# Side-chain swaps in a nanobody against a cyanobacterial toxin

The target is a toxin from Cyanobacteriota: MNHFRISKLAEKDLEDIWIYLGQQNEILADQKIAQIFDKFPMLAQFPNMGTKRDELQTGIRSFPVKPYIIFYIQDSASLEIVRIFHQSRDIESQFLNDDM

The starting nanobody, numbered sequentially along its chain: QVQLVESGGGLVQAGGSLRLSCAASGNIRNIAILGWYRQTPGSQRELVATISATGGNWAGNTNYVDSVKGRFTISGDNAKNTVYLQMSSLKPEDTAVYYCNLLRYRRGNFEVYDYWGQGTQVTVSS

Predicted starting complex, target first:
């Protein structure tokens, strides 16, 4: 059984990515979203595939789907997709903002 | 509603081949991920392979777990709305019930729908 869920922030991240890309090409936007989405079953099955990013948030890992990066946490028997950011973004500031 | 029907399982000798089919009925106009999973008694279902579709076109990305890379191929037939798992060089450890799974993603109103078939038995004898 796939044991993953998508956080509300990650859902918004996916929608924002589609809107941005879809202004240029809706077909390519759908294809990029599918590329990101199709990694979730693999990450749920093999959560150690991604790189540890504890410097951003305890327990978080990242996995690239260029030019985007999936950020996720394994919680016991389930995996949560936390955020999806463009690689050019100031990623550290995005996680530090949650301290406020 | 989406219904998934697996077929193509059976008994085969080690080194042999089988092609599994997962026929989907219903509307898959959105982004979709079809996965093949397998399960042996007393174990959890394990992912085997995935294929994605956009707009009903199964020409998307494929992913395979390491244990089947180079032996299994996942592909789709848009006209039949069917996804296949071509299994070659079969080993006794491939013996399992194989299930297909469909995840649909609807953009604009983010919802993920999770559908499972009833399974098809694959038995690989020595």
């Amino acid at each position: 059984m796939n044991h993953f869920r998508i956080s509300k922030l990650a859902e918004k991240d996916l929608e924002d990515i589609w809107i941005y890309l879809g202004q240029q090409n809706e077909i390519l936007a759908d294809q990029k979203i599918a590329q990101i989405f199709d990694k979730f079953p693999m990450l749920a099955q093999f959560p150690n595939m991604g790189t540890k990013r504890d410097e951003l948030q305890t327990g978080i890992r990242s996995f690239p789907v260029k030019p985007y990066i999936i950020f996720y946490i394994q919680d016991s028997a389930s995996l949560e997709i936390v955020r999806i950011f463009h690689q050019s973004r100031d990623i550290e500031s995005q996680f530090l903002n949650d301290d406020m | 509603q989406v219904q998934l029907v697996e077929s193509g399982g059976g008994l085969v000798q080690a080194g042999g081949s089988l092609r599994l089919s997962c026929a989907a009925s219903g509307n898959i106009r959105n982004i979709a991920i079809l996965g093949w999973y397998r399960q042996t008694p007393g174990s959890q279902r394990e992912l085997v392979a995935t294929i994605s579709a956009t707009g009903g076109n199964w020409a998307g990305n494929t992913n395979y777990v390491d244990s089947v890379k180079g032996r299994f191929t996942i592909s789709g037939d848009n006209a039949k709305n069917t996804v296949y798992l071509q299994m070659s060089s079969l080993k006794p450890e491939d013996t399992a019930v194989y299930y297909c799974n469909l995840l649909r993603y609807r953009r604009g109103n983010f919802e993920v729908y999770d559908y499972w078939g009833q399974g098809t038995q694959v038995t690989v004898s020595s």

Every structure and every effect on binding described here comes from computation, not from an experiment.

## CDR3 and its neighbors

What happens when S52N, Y105F and F110Y are made together? In the starting design, our first reference, CDR2's S52 grazes the target's A34 and D38. In CDR3, Y105 rests on the target's I33 and F37, and F110 on its I6, E11 and L14. The variant ranks worse. F105 adds the target's L14, but Y110 trades its old partners for E15. The added hydroxyl may suit that largely greasy spot poorly, though the swaps cannot be judged separately.

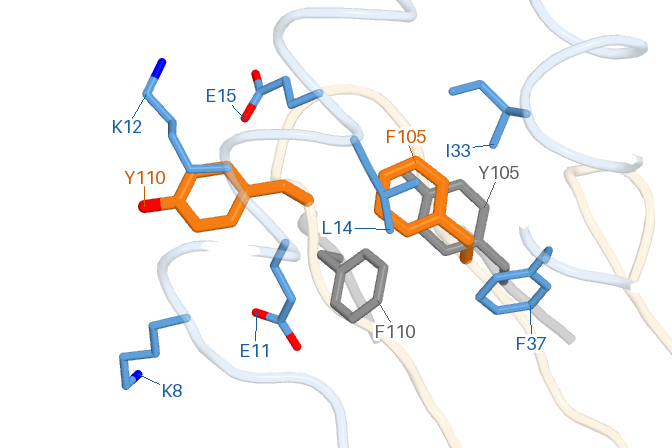
F110Y and Y105F near the target's L14, E15, I33 and F37, with old side chains gray, new ones orange and target residues blue. Throughout, dashed lines are the polar contacts of just the one model drawn; the description keeps to bonds found in a majority of the models.

How does G108P fare, at a CDR3 glycine that only brushes the target's E15? It ranks better and becomes the reference. Proline makes little contact itself, but neighboring R107 moves its salt bridge from the target's D30 to E15. Proline restricts the backbone, so it probably steadies a useful loop shape.

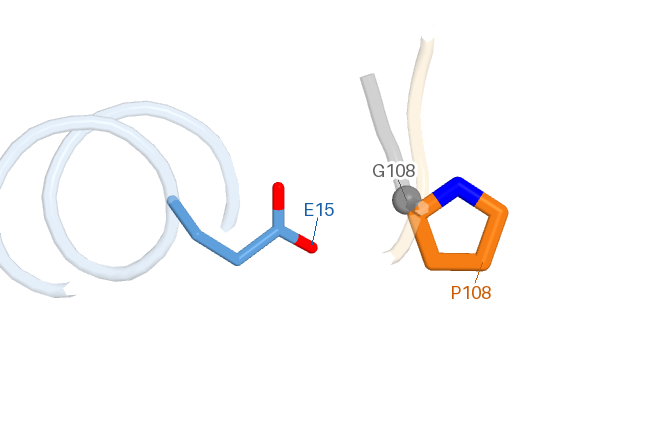
G108P beside the target's E15.

What about T54V, F110L and D114T? CDR2's T54 lies against the target's D30, F110 covers I6, E11 and L14, and CDR3's D114 has no lasting partner. Predicted affinity is far lower. V54 adds the target's Q31, but L110 holds only L14, and R107 returns to D30. Losing the aromatic ring is a plausible cause, though it is not tested alone.

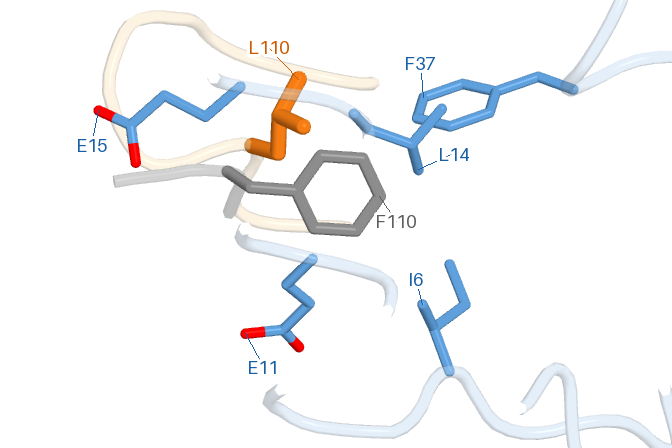
F110L among the target's I6, E11, L14, E15 and F37.

Where do I33L, L103F and P108E lead? The binder's I33, in CDR1, touches the target's F37 and D38, while CDR3's L103 meets F4 and F37 and P108 skims E15. This variant scores far below the reference. L33 slips from the target's F37 toward P41, F103 adds N2, and the binder's I31 loses its grip. Disturbed CDR1 packing could be responsible, as could replacing proline with an acid near the target's E15.

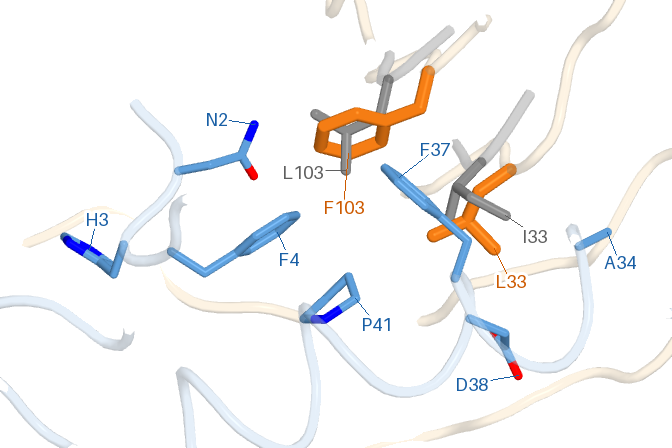
L103F and I33L with the target's N2, F4, F37, D38 and P41.

## Along the target helix from D30 to D38

What does T54N do to a threonine that leans on the target's D30? The swap is computed to be unfavorable. N54 finds no stable partner, and the binder's I31 loses touch with the target's I33. Threonine's branched shape and methyl group probably fit this surface better than a polar amide.

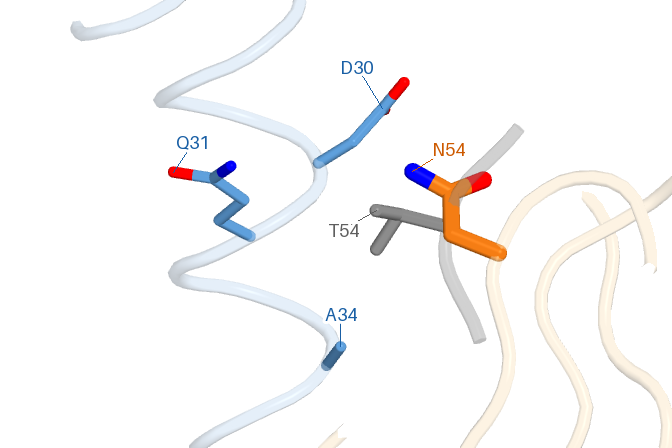
T54N near the target's D30, Q31 and A34.

How does I31V compare, trimming a CDR1 residue that sits on the target's D30, I33 and A34? It ranks worse. Valine keeps those partners and even reaches F37, while R107 switches from E15 to D30. The local contacts do not explain the drop, although the shift in CDR3 may contribute.

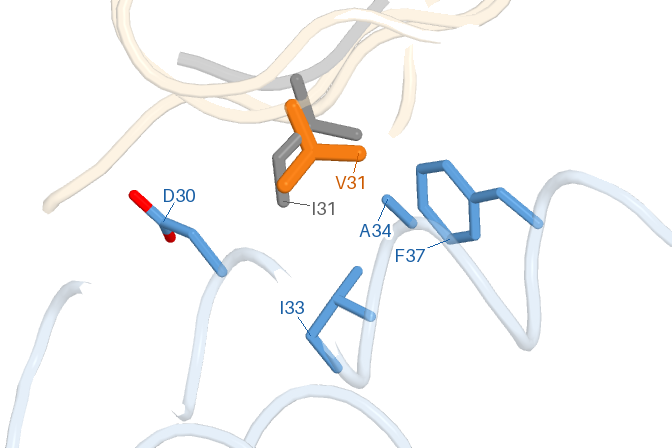
I31V against the target's D30, I33, A34 and F37.

What follows from Y105N, where the tyrosine lies across the target's I33 and F37? Predicted affinity falls sharply. Asparagine hardly reaches F37, and R107 loses its salt bridge to E15. A small polar group is likely a poor cover for this hydrophobic patch.

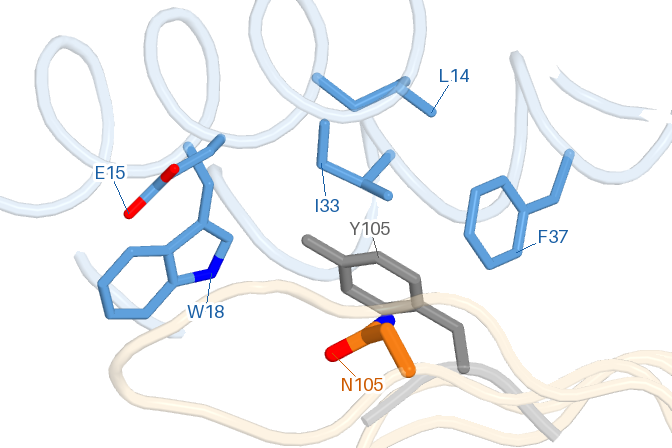
Y105N with the target's L14, W18, I33 and F37.

What if S52Y puts a ring where serine only grazes the target's A34 and D38? The variant ranks about level with the reference and is not kept. Tyrosine settles on A34, Q35 and D38, and the binder's T50 gains a hydrogen bond to D38. However, framework N61 loses its own bond to D38 and N63 leaves the target's M42, so gains and losses may cancel.

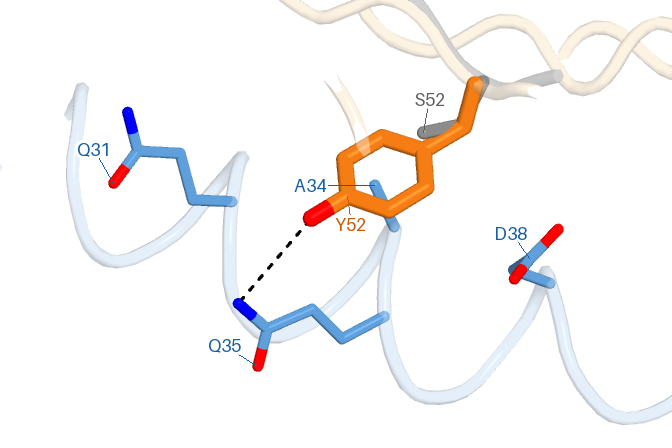
S52Y alongside the target's Q31, A34, Q35 and D38.

## Around the target's E15, W18 and F37

How does P108Y play out, given that the proline only skims the target's E15? It is predicted to be harmful. Tyrosine reaches the target's W18, but R107 swings back to D30. This supports the idea that position 108 matters more for loop shape than for direct contact.

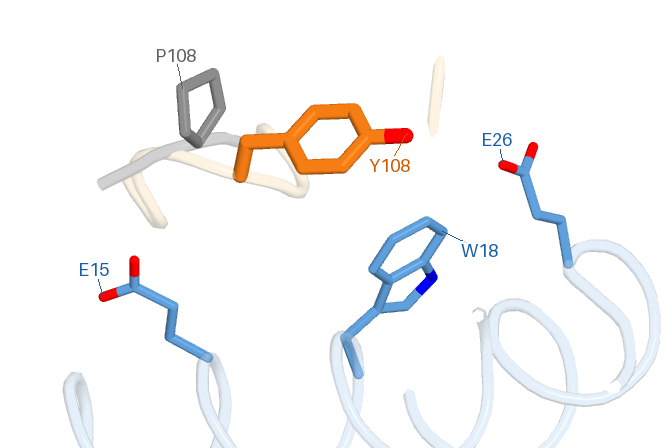
P108Y near the target's E15, W18 and E26.

What comes of N30G, F110W and D114E? The binder's N30, in CDR1, and D114 have no lasting target contacts, while F110 sits on the target's I6, E11 and L14. The variant scores above the reference and replaces it, carrying all three swaps forward. W110 spans the target's L14, E15, W18, I33 and F37 and hydrogen-bonds to E15. G30 stays clear of the target, and E114 just brushes its M1 and N2. Tryptophan, with a broad ring and an NH donor, is the likeliest contributor, but no variant isolates it.

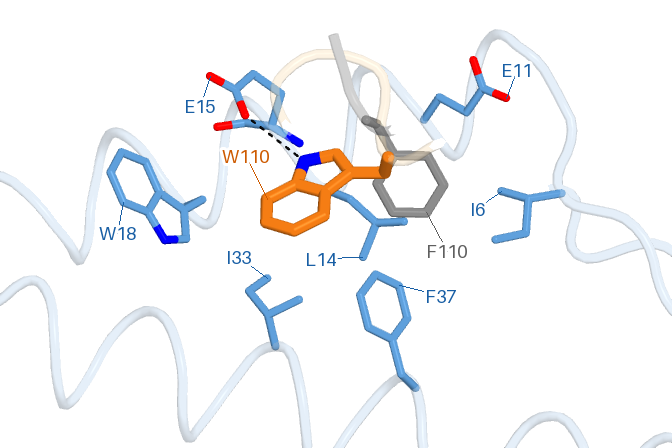
F110W among the target's L14, E15, W18, I33 and F37.

What is the effect of I33V, shortening the binder residue that touches the target's F37 and D38? It is predicted to be harmless but no gain, so isoleucine stays. Valine keeps F37 and gives up D38, suggesting that the hydrophobic contact is the more important one.

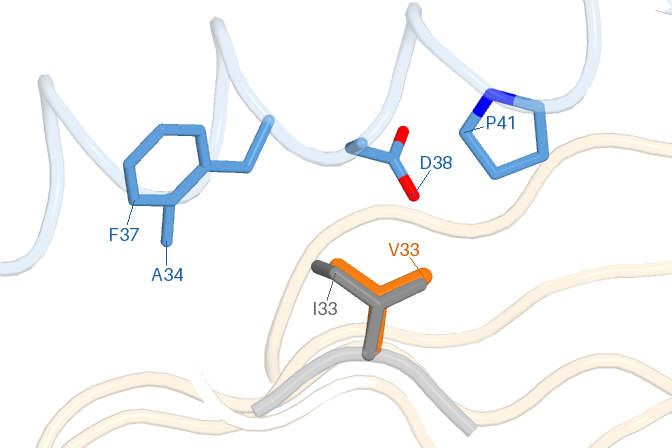
The binder's I33V near the target's A34, F37, D38 and P41.

And T54V alone, at the threonine beside the target's D30? Predicted affinity is essentially unchanged, and the reference stands. Valine touches both D30 and Q31. It shares threonine's branched shape, so the hydroxyl seems dispensable.

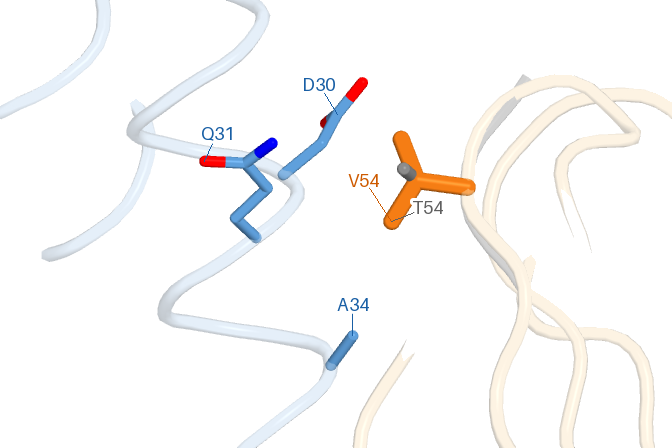
T54V beside the target's D30, Q31 and A34.

## Across the three binding loops

How do T50W, S52F and R107Y fare together? CDR2's T50 lightly touches the target's D38 and P41, and S52 its A34 and D38. R107 pairs with E15 and lies against W18. The variant ranks far worse, and the prediction yields no reliable binding position. Crowding in CDR2 and the loss of a positive charge are possible causes, but there are no trustworthy contacts to check.

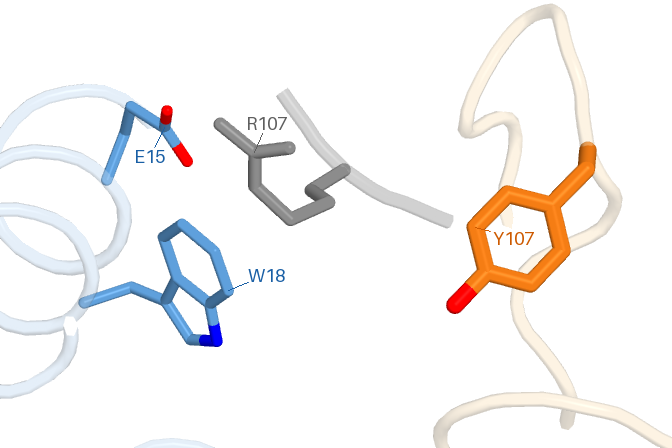
R107Y near the target's E15 and W18, with the variant laid onto the earlier design's pose.

What about I33H, Y105P and R107S? The binder's I33 meets the target's F37 and D38, Y105 now rests on I6 and F37, and R107 holds E15 and W18. The combination is computed to be strongly unfavorable. H33 hydrogen-bonds to D38 and P105 keeps F37, but S107 retains only W18. Framework N63 also loses its hydrogen bonds to the target's D38 and K39. These lost polar contacts may outweigh the new ones.

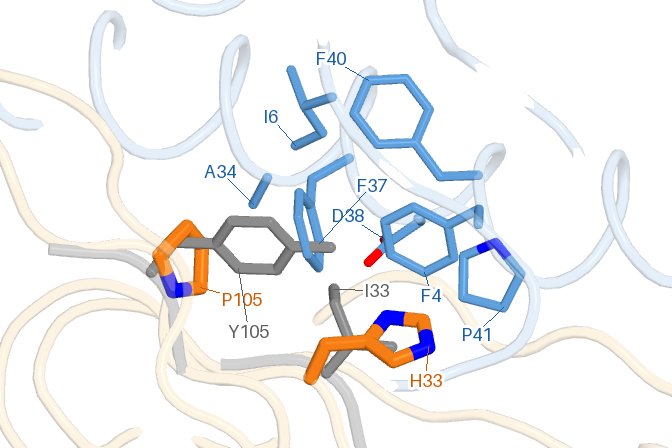
I33H and Y105P with the target's I6, F37, D38 and P41.

Where do I31Y, S52Y and R107N leave the design? I31 currently covers the target's D30, I33, A34 and F37, S52 grazes A34 and D38, and R107 holds E15 and W18. The variant scores far below the reference, and its placement is too uncertain to read contacts from. S52Y alone was neutral in an earlier reference, so suspicion falls on the bulk at 31, the lost arginine or the combination.

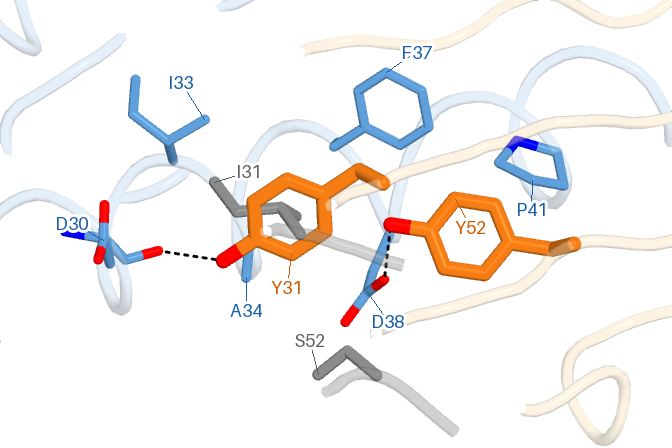
I31Y and S52Y near the target's D30, A34, F37 and D38.

What does Y105P do by itself, replacing the ring that rests on the target's I6 and F37? Predicted affinity is higher, and this becomes the reference. Proline keeps F37 and the binder's V112 gains it, although I31 leaves F37 and N61 loses its bond to D38. Unlike asparagine, proline is nonpolar and rigid. It may brace CDR3 while W110 covers the patch that tyrosine once served. The earlier failure with I33H and R107S therefore probably stems from one or both of those swaps.

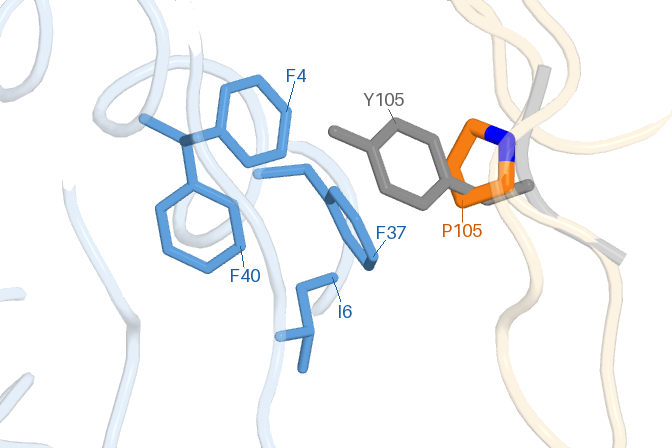
Y105P among the target's F4, I6, F37 and F40.

How does T54I compare, now that the threonine touches the target's D30 and Q31? It scores about the same and is not carried forward. Isoleucine keeps both partners, and N61 regains its bond to D38. As with valine, a branched side chain seems sufficient, and extra hydrophobic surface adds little.

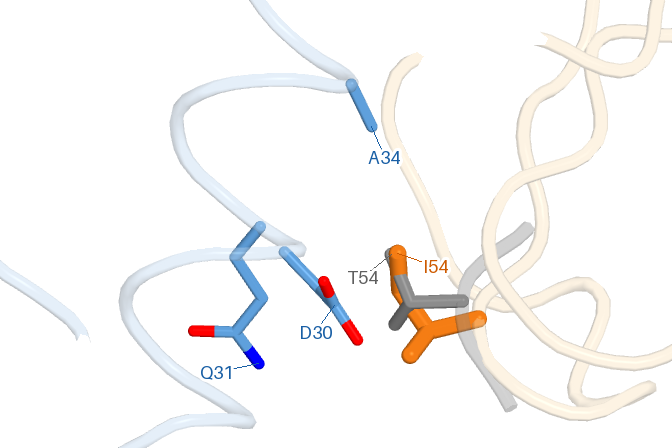
T54I beside the target's D30, Q31 and A34.

What results from I31H, R107H and N109S? I31 sits on the target's D30, I33 and A34, R107 holds E15 and W18, and CDR3's N109 brushes E11. The variant ranks far worse. H31 shifts to A34 and F37 and hydrogen-bonds to D38, while T54 loses both its partners. H107 keeps W18 but offers E15 a hydrogen bond in place of a salt bridge, and S109 still only brushes E11. Mostly uncharged and differently shaped, histidine may be a poor substitute at either site.

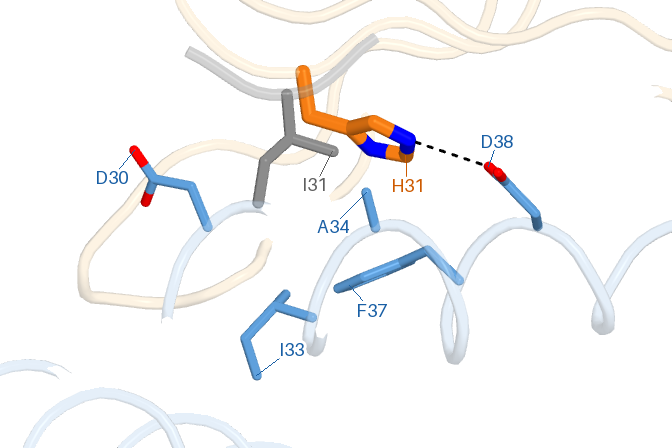
I31H with the target's D30, I33, A34, F37 and D38.

## What this target wants from a binder

The best design carries N30G, Y105P, G108P, F110W and D114E. It ranks far better than the start and has a confidently predicted interface.

Its sequence is: QVQLVESGGGLVQAGGSLRLSCAASGNIRGIAILGWYRQTPGSQRELVATISATGGNWAGNTNYVDSVKGRFTISGDNAKNTVYLQMSSLKPEDTAVYYCNLLRPRRPNWEVYEYWGQGTQVTVSS

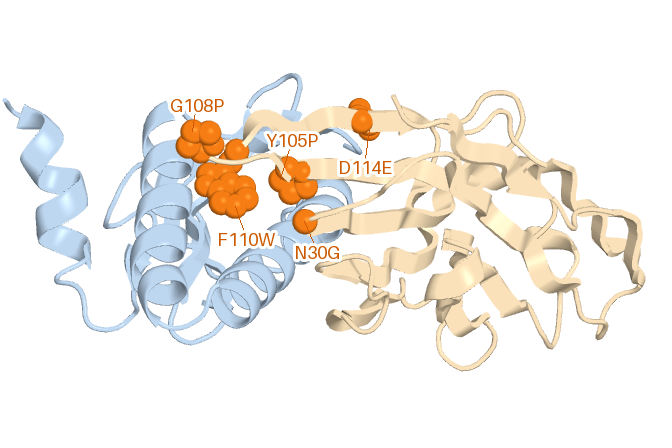
The whole final complex, with the target pale blue, the binder pale orange and side chains that differ from the start as orange spheres.

The predictions favor a broad aromatic side chain over the target's L14, W18, I33 and F37. The binder's W110 supplies it and also donates a hydrogen bond to E15, though its benefit is seen only alongside two other swaps. They favor prolines at binder positions 108 and 105, the latter tested only with W110 present. Arginine at 107 pairs with the target's E15, and every variant replacing it ranks far worse, always with other swaps involved.

Along the target's D30 to D38 helix, the predictions favor branched side chains on the binder: isoleucine at 31, isoleucine or valine at 33, and threonine, valine or isoleucine at 54. The binder's L103 covers the target's F4. Framework residues L47, N63 and V65, never swapped here, hold the stretch from D38 to F46, with N63 hydrogen-bonding to D38 and K39.

The computed results argue against asparagine at binder positions 54 or 105, valine at 31 and tyrosine at 108. More tentatively, they discourage leucine or tyrosine at 110, rings at 31 and several bulky additions at once. Extra contacts alone do not raise predicted affinity here, especially when they displace existing ones.